The target is a GntR family transcriptional regulator: MKPILDETKPIFLQIKEQLEDSIISGSIKTGERVPSTNEFASYYKINPATAAKGINELVDESILYKRRGVGMFVTEDAKQILIEKRRQSFYKNYLLPLKNEAEKLQISQEELKEMVERLEQDDEN

The starting binder is a nanobody, numbered sequentially along its chain: QLQLVESGGGLVQAGGSMRLSCAASRNVGTYVVGWHRQAPGKQRELVAKIFLTTPEYADSVKGRFTISRDNTKNTVYLQMNSLKVEDTAVYYCAALDLSTGKEYWGQGTQVTVSS

All structures and binding outcomes here are computed predictions, and none has been measured.

The first mutant changes binder Thr54 to Gln, and predicted binding goes up. In CDR2, Thr54 hydrogen bonds to target Gln18. Glutamine keeps that bond and adds one to the backbone of target Ile4, which suggests that the longer amide side chain can bridge a helix and the N-terminal loop of the target. This mutant becomes the parent sequence, on which further mutations are made and judged.

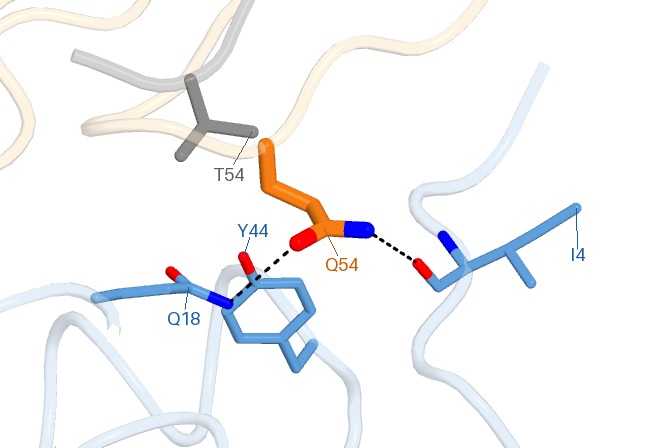
Thr54 to Gln, with the old side chain in gray, the new one in orange, and target Ile4, Gln18 and Tyr44 in blue. In every panel, a dashed line is a polar contact in that particular model; the description keeps to bonds found in a majority of the models.

The sequence containing Phe51 to Ile is predicted to bind far more loosely than the parent. Binder Phe51, in CDR2, rests against target Pro35, Phe40, Tyr43 and Tyr44, whereas the mutant cannot be placed reliably on the target. A smaller, branched side chain probably cannot replace a flat ring in this aromatic cluster. Phe51 stays.

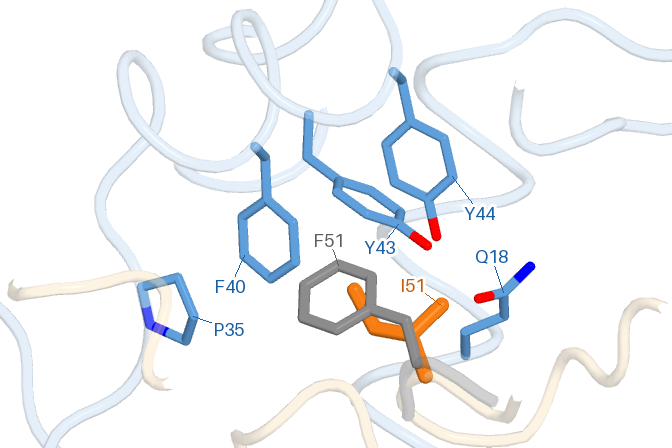
Phe51 to Ile, with target Pro35, Phe40, Tyr43 and Tyr44.

Against the parent sequence, Lys49 to Asn with Leu98 to Trp is predicted to be much worse. In the parent, CDR2 Lys49 grazes target Tyr43 and CDR3 Leu98 lies against target Glu39. The mutant gives no dependable complex. Either the lost lysine or the bulky indole could be responsible, and neither mutation is kept.

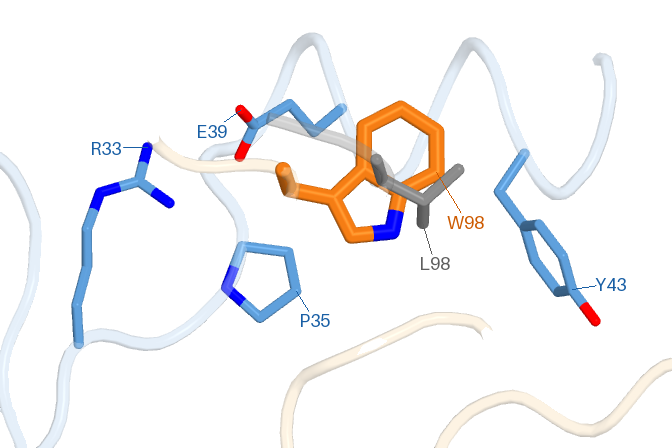
Leu98 to Trp, with target Arg33, Pro35, Glu39 and Tyr43.

With Asn27 to Phe, the modelled complex seems about as tightly bound as before. This CDR1 position gives up a hydrogen bond to target Glu32, and the ring only brushes target Arg33. Binder Thr30 gains contacts with target Arg33 and Val34, perhaps offsetting this and other losses, including the bond from binder Gln54 to target Ile4. The parent is retained.

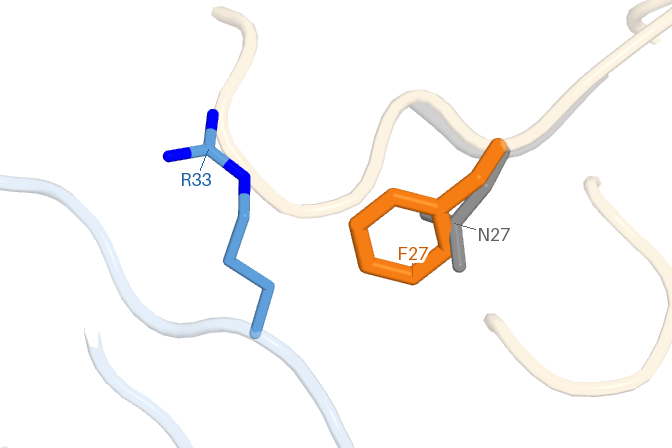
Asn27 to Phe beside target Arg33, with the old binder laid onto the new pose.

For Gln54 to Gly, predicted binding goes down sharply. Glycine has no side chain to reach target Gln18 or the Ile4 backbone, and no reliable binding mode emerges. It may also make CDR2 more flexible. Gln54 stays.

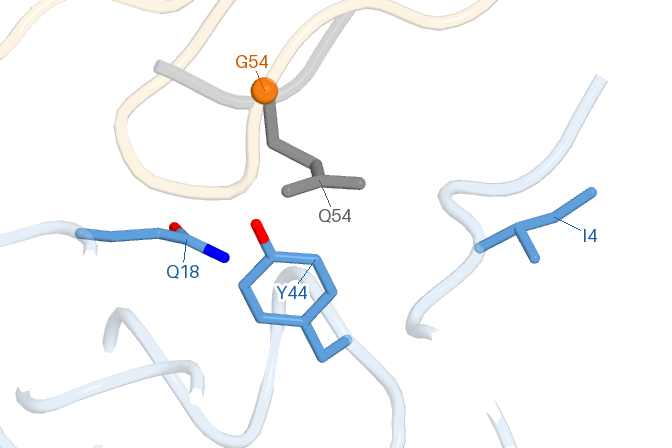
Gln54 to Gly, laid onto the parent's pose, with target Ile4, Gln18 and Tyr44.

The sequence containing Thr30 to Asp and Glu56 to Tyr is expected to bind much more loosely. In the parent, CDR1 Thr30 touches target Ile28 and Pro35, and CDR2 Glu56 touches target Met1 and Ile4. The mutant's placement is uncertain. A charge beside nonpolar residues or a large ring at the target's N-terminus could each be unfavorable, and both mutations are dropped.

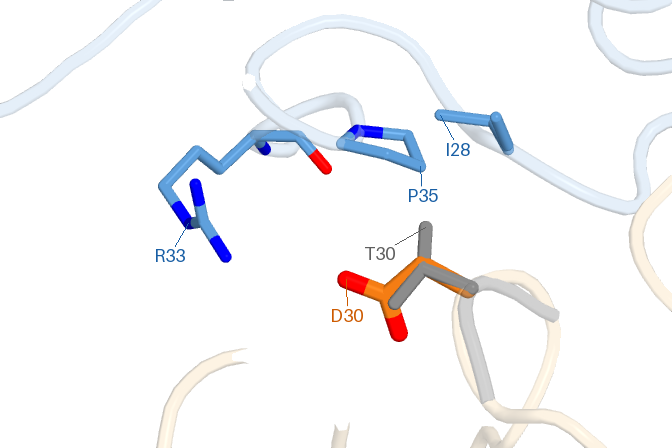
Thr30 to Asp, laid onto the parent's pose, with target Ile28, Arg33 and Pro35.

Relative to the parent sequence, Glu56 to Asp is predicted to be better. Binder Glu56 lies against target Met1 and Ile4, while Asp56 touches Met1 and Pro3 and hydrogen bonds to the Ile4 backbone. The charge is unchanged, so the shorter side chain plausibly seats its carboxylate more comfortably against this loop. This mutant becomes the parent sequence.

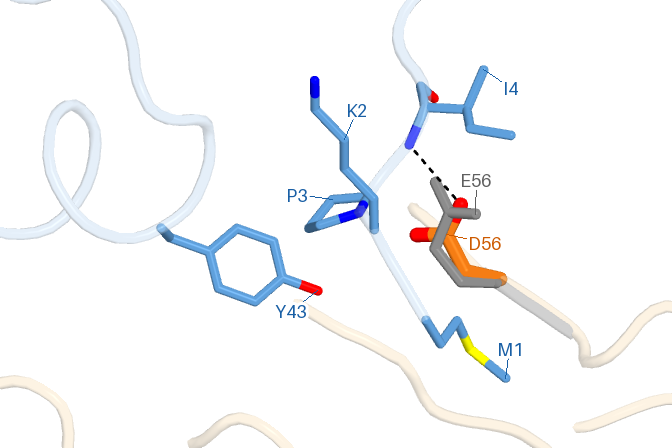
Glu56 to Asp, with target Met1, Pro3 and Ile4.

With Leu52 to Val and Asp56 to Phe, the computed complex seems far more loosely bound. In CDR2, Val52 still touches target Gln18 and Phe40 but trades Leu19 for Pro35. Binder Phe56 retains only target Met1, losing Pro3 and the Ile4 backbone bond. Shorter reach at 52 and lost polarity at 56 may both contribute. The parent is unchanged.

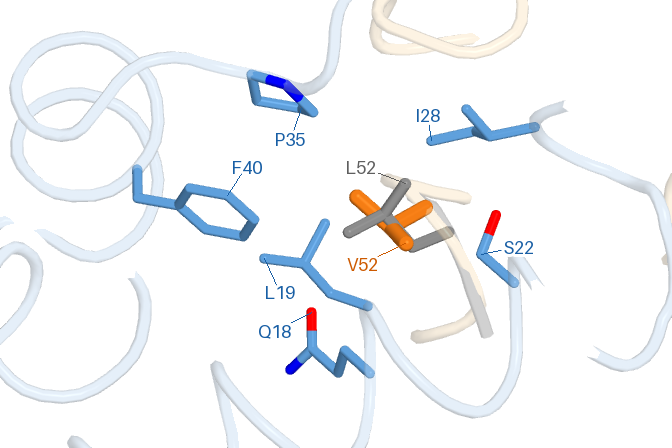
Leu52 to Val, with target Gln18, Leu19, Pro35 and Phe40.

For Asp56 to Glu with Lys102 to Gln, predicted binding goes down. Here binder Glu56 keeps the aspartate's contacts, including the bond to the target Ile4 backbone, and CDR3 position 102 makes no persistent contact with either side chain. The contacts therefore do not explain the decline. Neither mutation is kept.

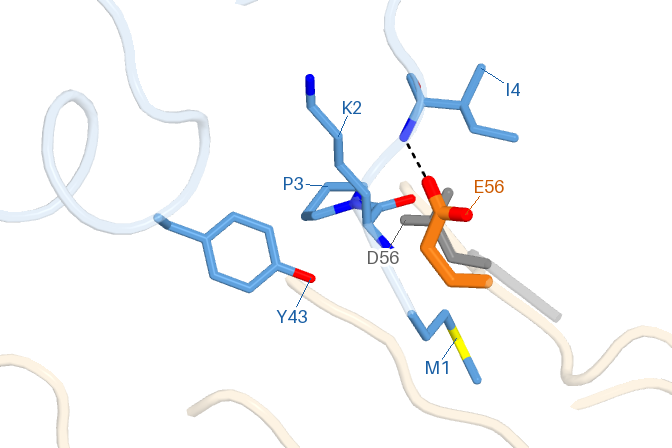
Asp56 to Glu, with target Met1, Pro3 and Ile4.

The sequence containing Val28 to Thr and Pro55 to Leu is predicted to bind more tightly. Neither position, in CDR1 and CDR2 respectively, steadily contacts the target before or after. Elsewhere, binder Lys49 gains a hydrogen bond to target Tyr43, and binder Leu52 reaches target Ile28. An indirect effect on loop shape is plausible, although it cannot be assigned to either mutation. Both enter the parent sequence.

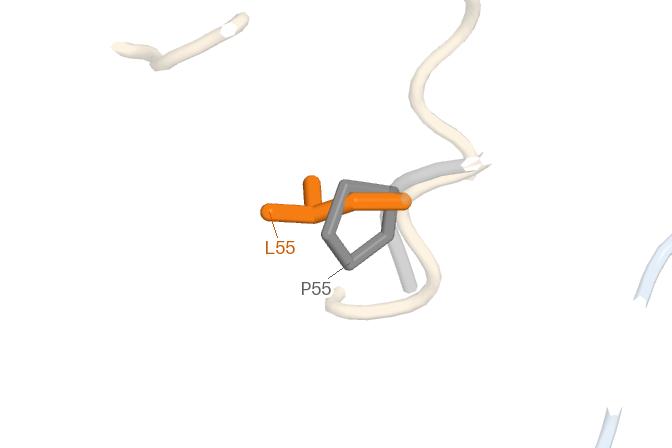
Pro55 to Leu, with no target residue close enough to be drawn.

Compared with this parent, Gly29 to Ala with Asp56 to Glu is predicted to be far worse. In CDR1, Gly29 skims target Ser27, and alanine adds only a light touch on target Ile28. Binder Glu56 keeps target Met1 but loses Pro3 and the Ile4 bond. Binder Asn27 and Lys49 also lose bonds to the target backbone, and binder Asp97 approaches the like charge of target Glu39. The interface appears to shift, and both mutations are discarded.

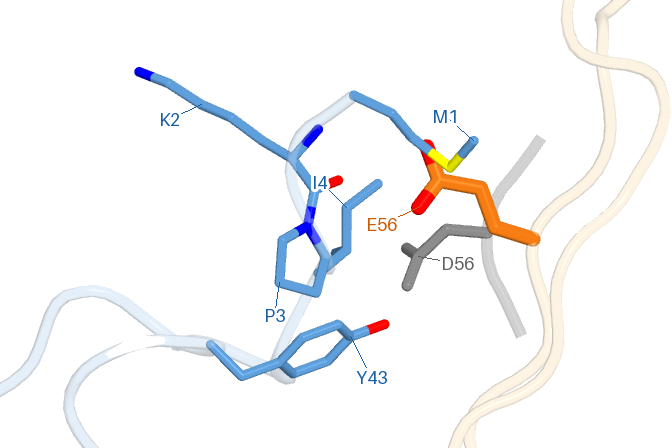
Asp56 to Glu, with target Met1, Lys2, Pro3, Ile4 and Tyr43.

With Asp56 to Val and Ala58 to Leu, the modelled complex seems more loosely bound. In CDR2, Leu58 makes fuller contact with target Met1 than alanine does, and Val56 lies along target Met1, Lys2 and Pro3 without bonding to Ile4. Binder Lys49 loses its hydrogen bonds to target Met1 and Tyr43. Added nonpolar contact apparently fails to repay these losses, and the parent stands.

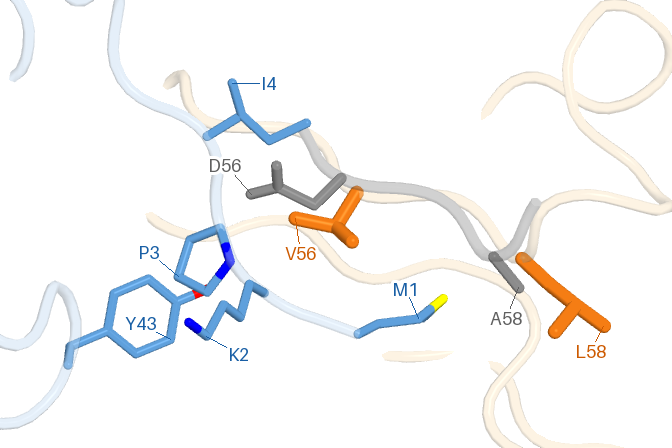
Asp56 to Val and Ala58 to Leu, with target Met1, Lys2, Pro3 and Ile4.

For Asn27 to Tyr with Lys49 to Phe, predicted binding falls steeply. In the parent, Asn27 hydrogen bonds to target Glu32 and the Ser27 backbone, and Lys49 to target Tyr43 and the Met1 backbone. The mutant yields no trustworthy pose. The rings probably cannot reproduce these bonds, though their separate effects are unknown. Neither is kept.

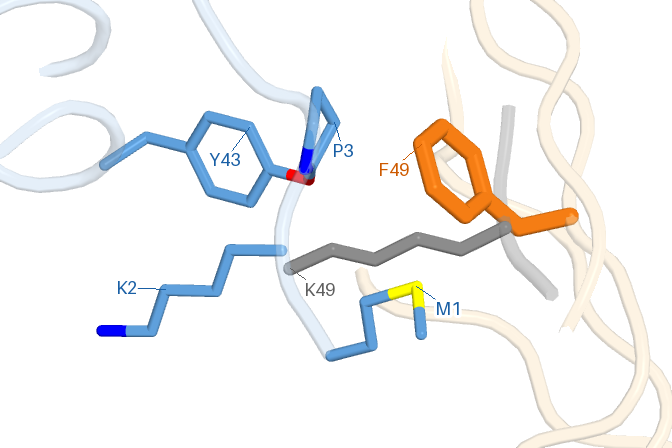
Lys49 to Phe, with target Met1, Pro3 and Tyr43.

The sequence containing Gln54 to Leu is predicted to bind far more loosely. Binder Gln54 bonds to target Gln18 and the Ile4 backbone while resting on Tyr44, but with leucine the binder has no well-defined position. Since leucine is similar in size, this result and the glycine mutant both point to a need for the polar amide. Gln54 stays.

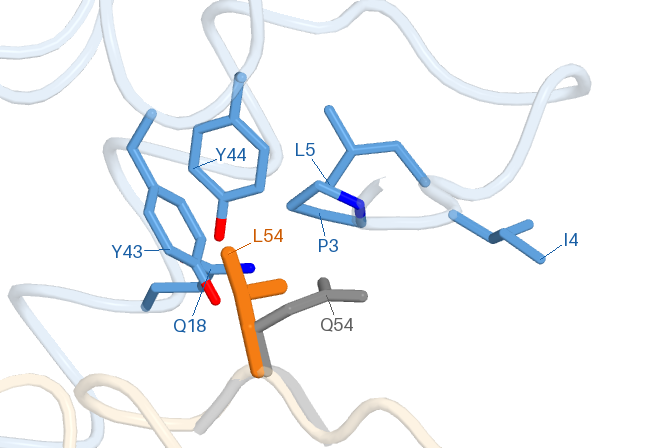
Gln54 to Leu, laid onto the parent's pose, with target Ile4, Gln18 and Tyr44.

Against the parent sequence, Asp56 to Val alone is computed to be worse. Valine preserves contact with target Met1 and Pro3, but its side chain cannot bond to the Ile4 backbone. Binder Lys49 again loses its bonds to target Met1 and Tyr43, now without any mutation at 58, suggesting that the aspartate helps position the lysine. Asp56 stays.

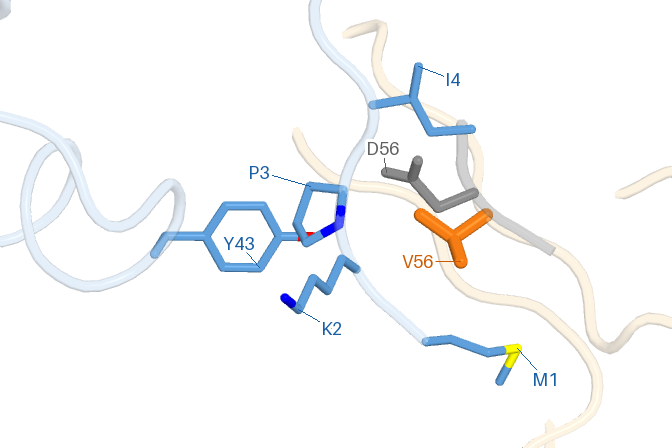
Asp56 to Val, with target Met1, Pro3, Ile4 and Tyr43.

With Gly29 to Ile and Thr30 to Phe, the predicted complex seems much more loosely bound. In the parent, Gly29 lightly meets target Ser27, and Thr30 fits against target Ile28 and Pro35. The mutant cannot be positioned with confidence, possibly because this stretch of CDR1 lacks room for one or both larger side chains. The parent is retained.

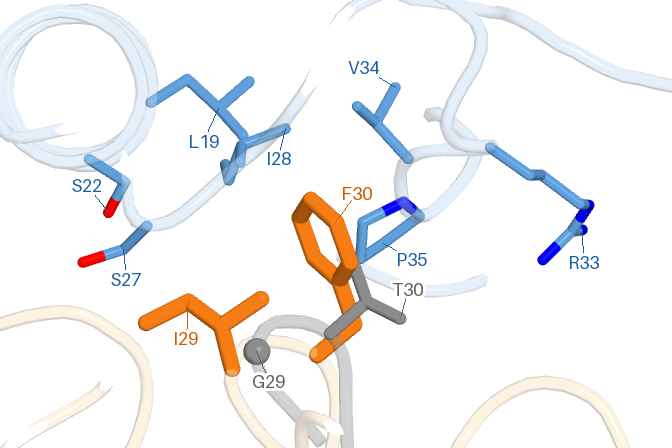
Gly29 to Ile and Thr30 to Phe, with target Ser27, Ile28 and Pro35.

For Lys49 to Glu with Ser99 to Phe, expected binding drops greatly. Binder Glu49 still touches and bonds to target Tyr43 but loses Met1. In CDR3, Phe99 lies against target Arg33 and Glu39, which serine hardly reaches. A carboxylate cannot replace lysine as a hydrogen bond donor to the Met1 backbone, which may matter, but the phenylalanine could also contribute. Both are dropped.

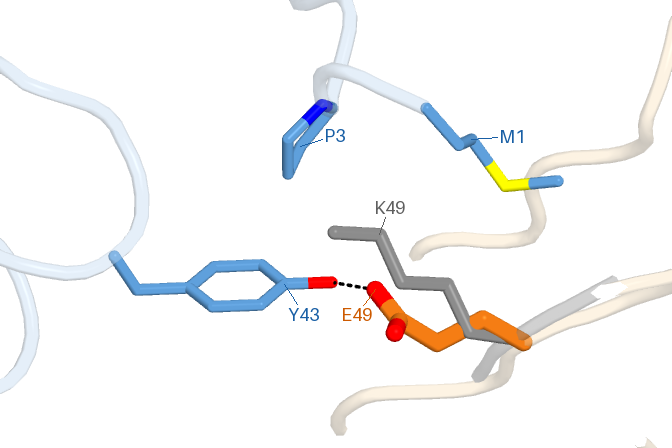
Lys49 to Glu, with target Met1, Pro3 and Tyr43.

The sequence containing Gln54 to Leu and Asp56 to Glu is predicted to bind much more loosely. Binder Leu54 touches target Pro3 and Tyr44, and binder Glu56 touches target Met1 and Pro3, but their hydrogen bonds to the target are gone, as is the bond from binder Lys49 to target Met1. Packing alone again seems insufficient here, and neither mutation is kept.

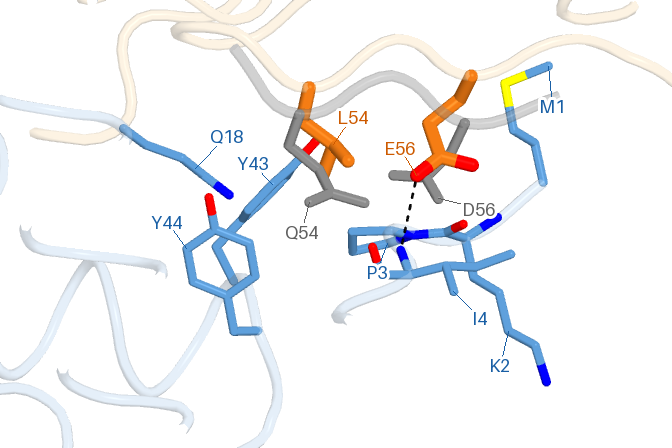
Gln54 to Leu and Asp56 to Glu, with target Met1, Pro3, Ile4, Gln18 and Tyr44.

The best design carries Val28 to Thr, Thr54 to Gln, Pro55 to Leu and Glu56 to Asp, and is predicted to bind far better than the starting nanobody, with a confidently modelled interface: QLQLVESGGGLVQAGGSMRLSCAASRNTGTYVVGWHRQAPGKQRELVAKIFLTQLDYADSVKGRFTISRDNTKNTVYLQMNSLKVEDTAVYYCAALDLSTGKEYWGQGTQVTVSS

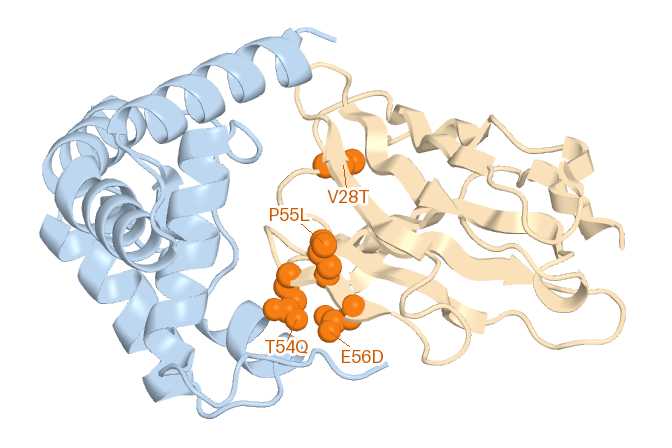
The final complex, with the target in pale blue, the binder in pale orange, and side chains that differ from the start as orange spheres.

The predictions favor a binder whose CDR2 combines a hydrophobic center with polar anchors. The center is an aromatic Phe51 against target Pro35, Phe40, Tyr43 and Tyr44, beside a Leu52 that reaches target Leu19 and Ile28. The anchors hold the backbone of the target's N-terminal loop: an amide at 54 bridges target Ile4 and Gln18, a short carboxylate at 56 also bonds to Ile4, and a lysine at 49 links target Met1 and Tyr43. Single mutations support the choices at 51, 54 and 56, whereas the evidence for Lys49, Leu52, small residues at 29 and 30, and Thr28 with Leu55 comes only from paired mutations. Binder position 27 tolerates phenylalanine. The predictions disfavor replacing the ring at 51 with isoleucine, lengthening the acid at 56, and exchanging the polar anchors for nonpolar side chains, and they suggest caution with bulk or charge at 29 and 30.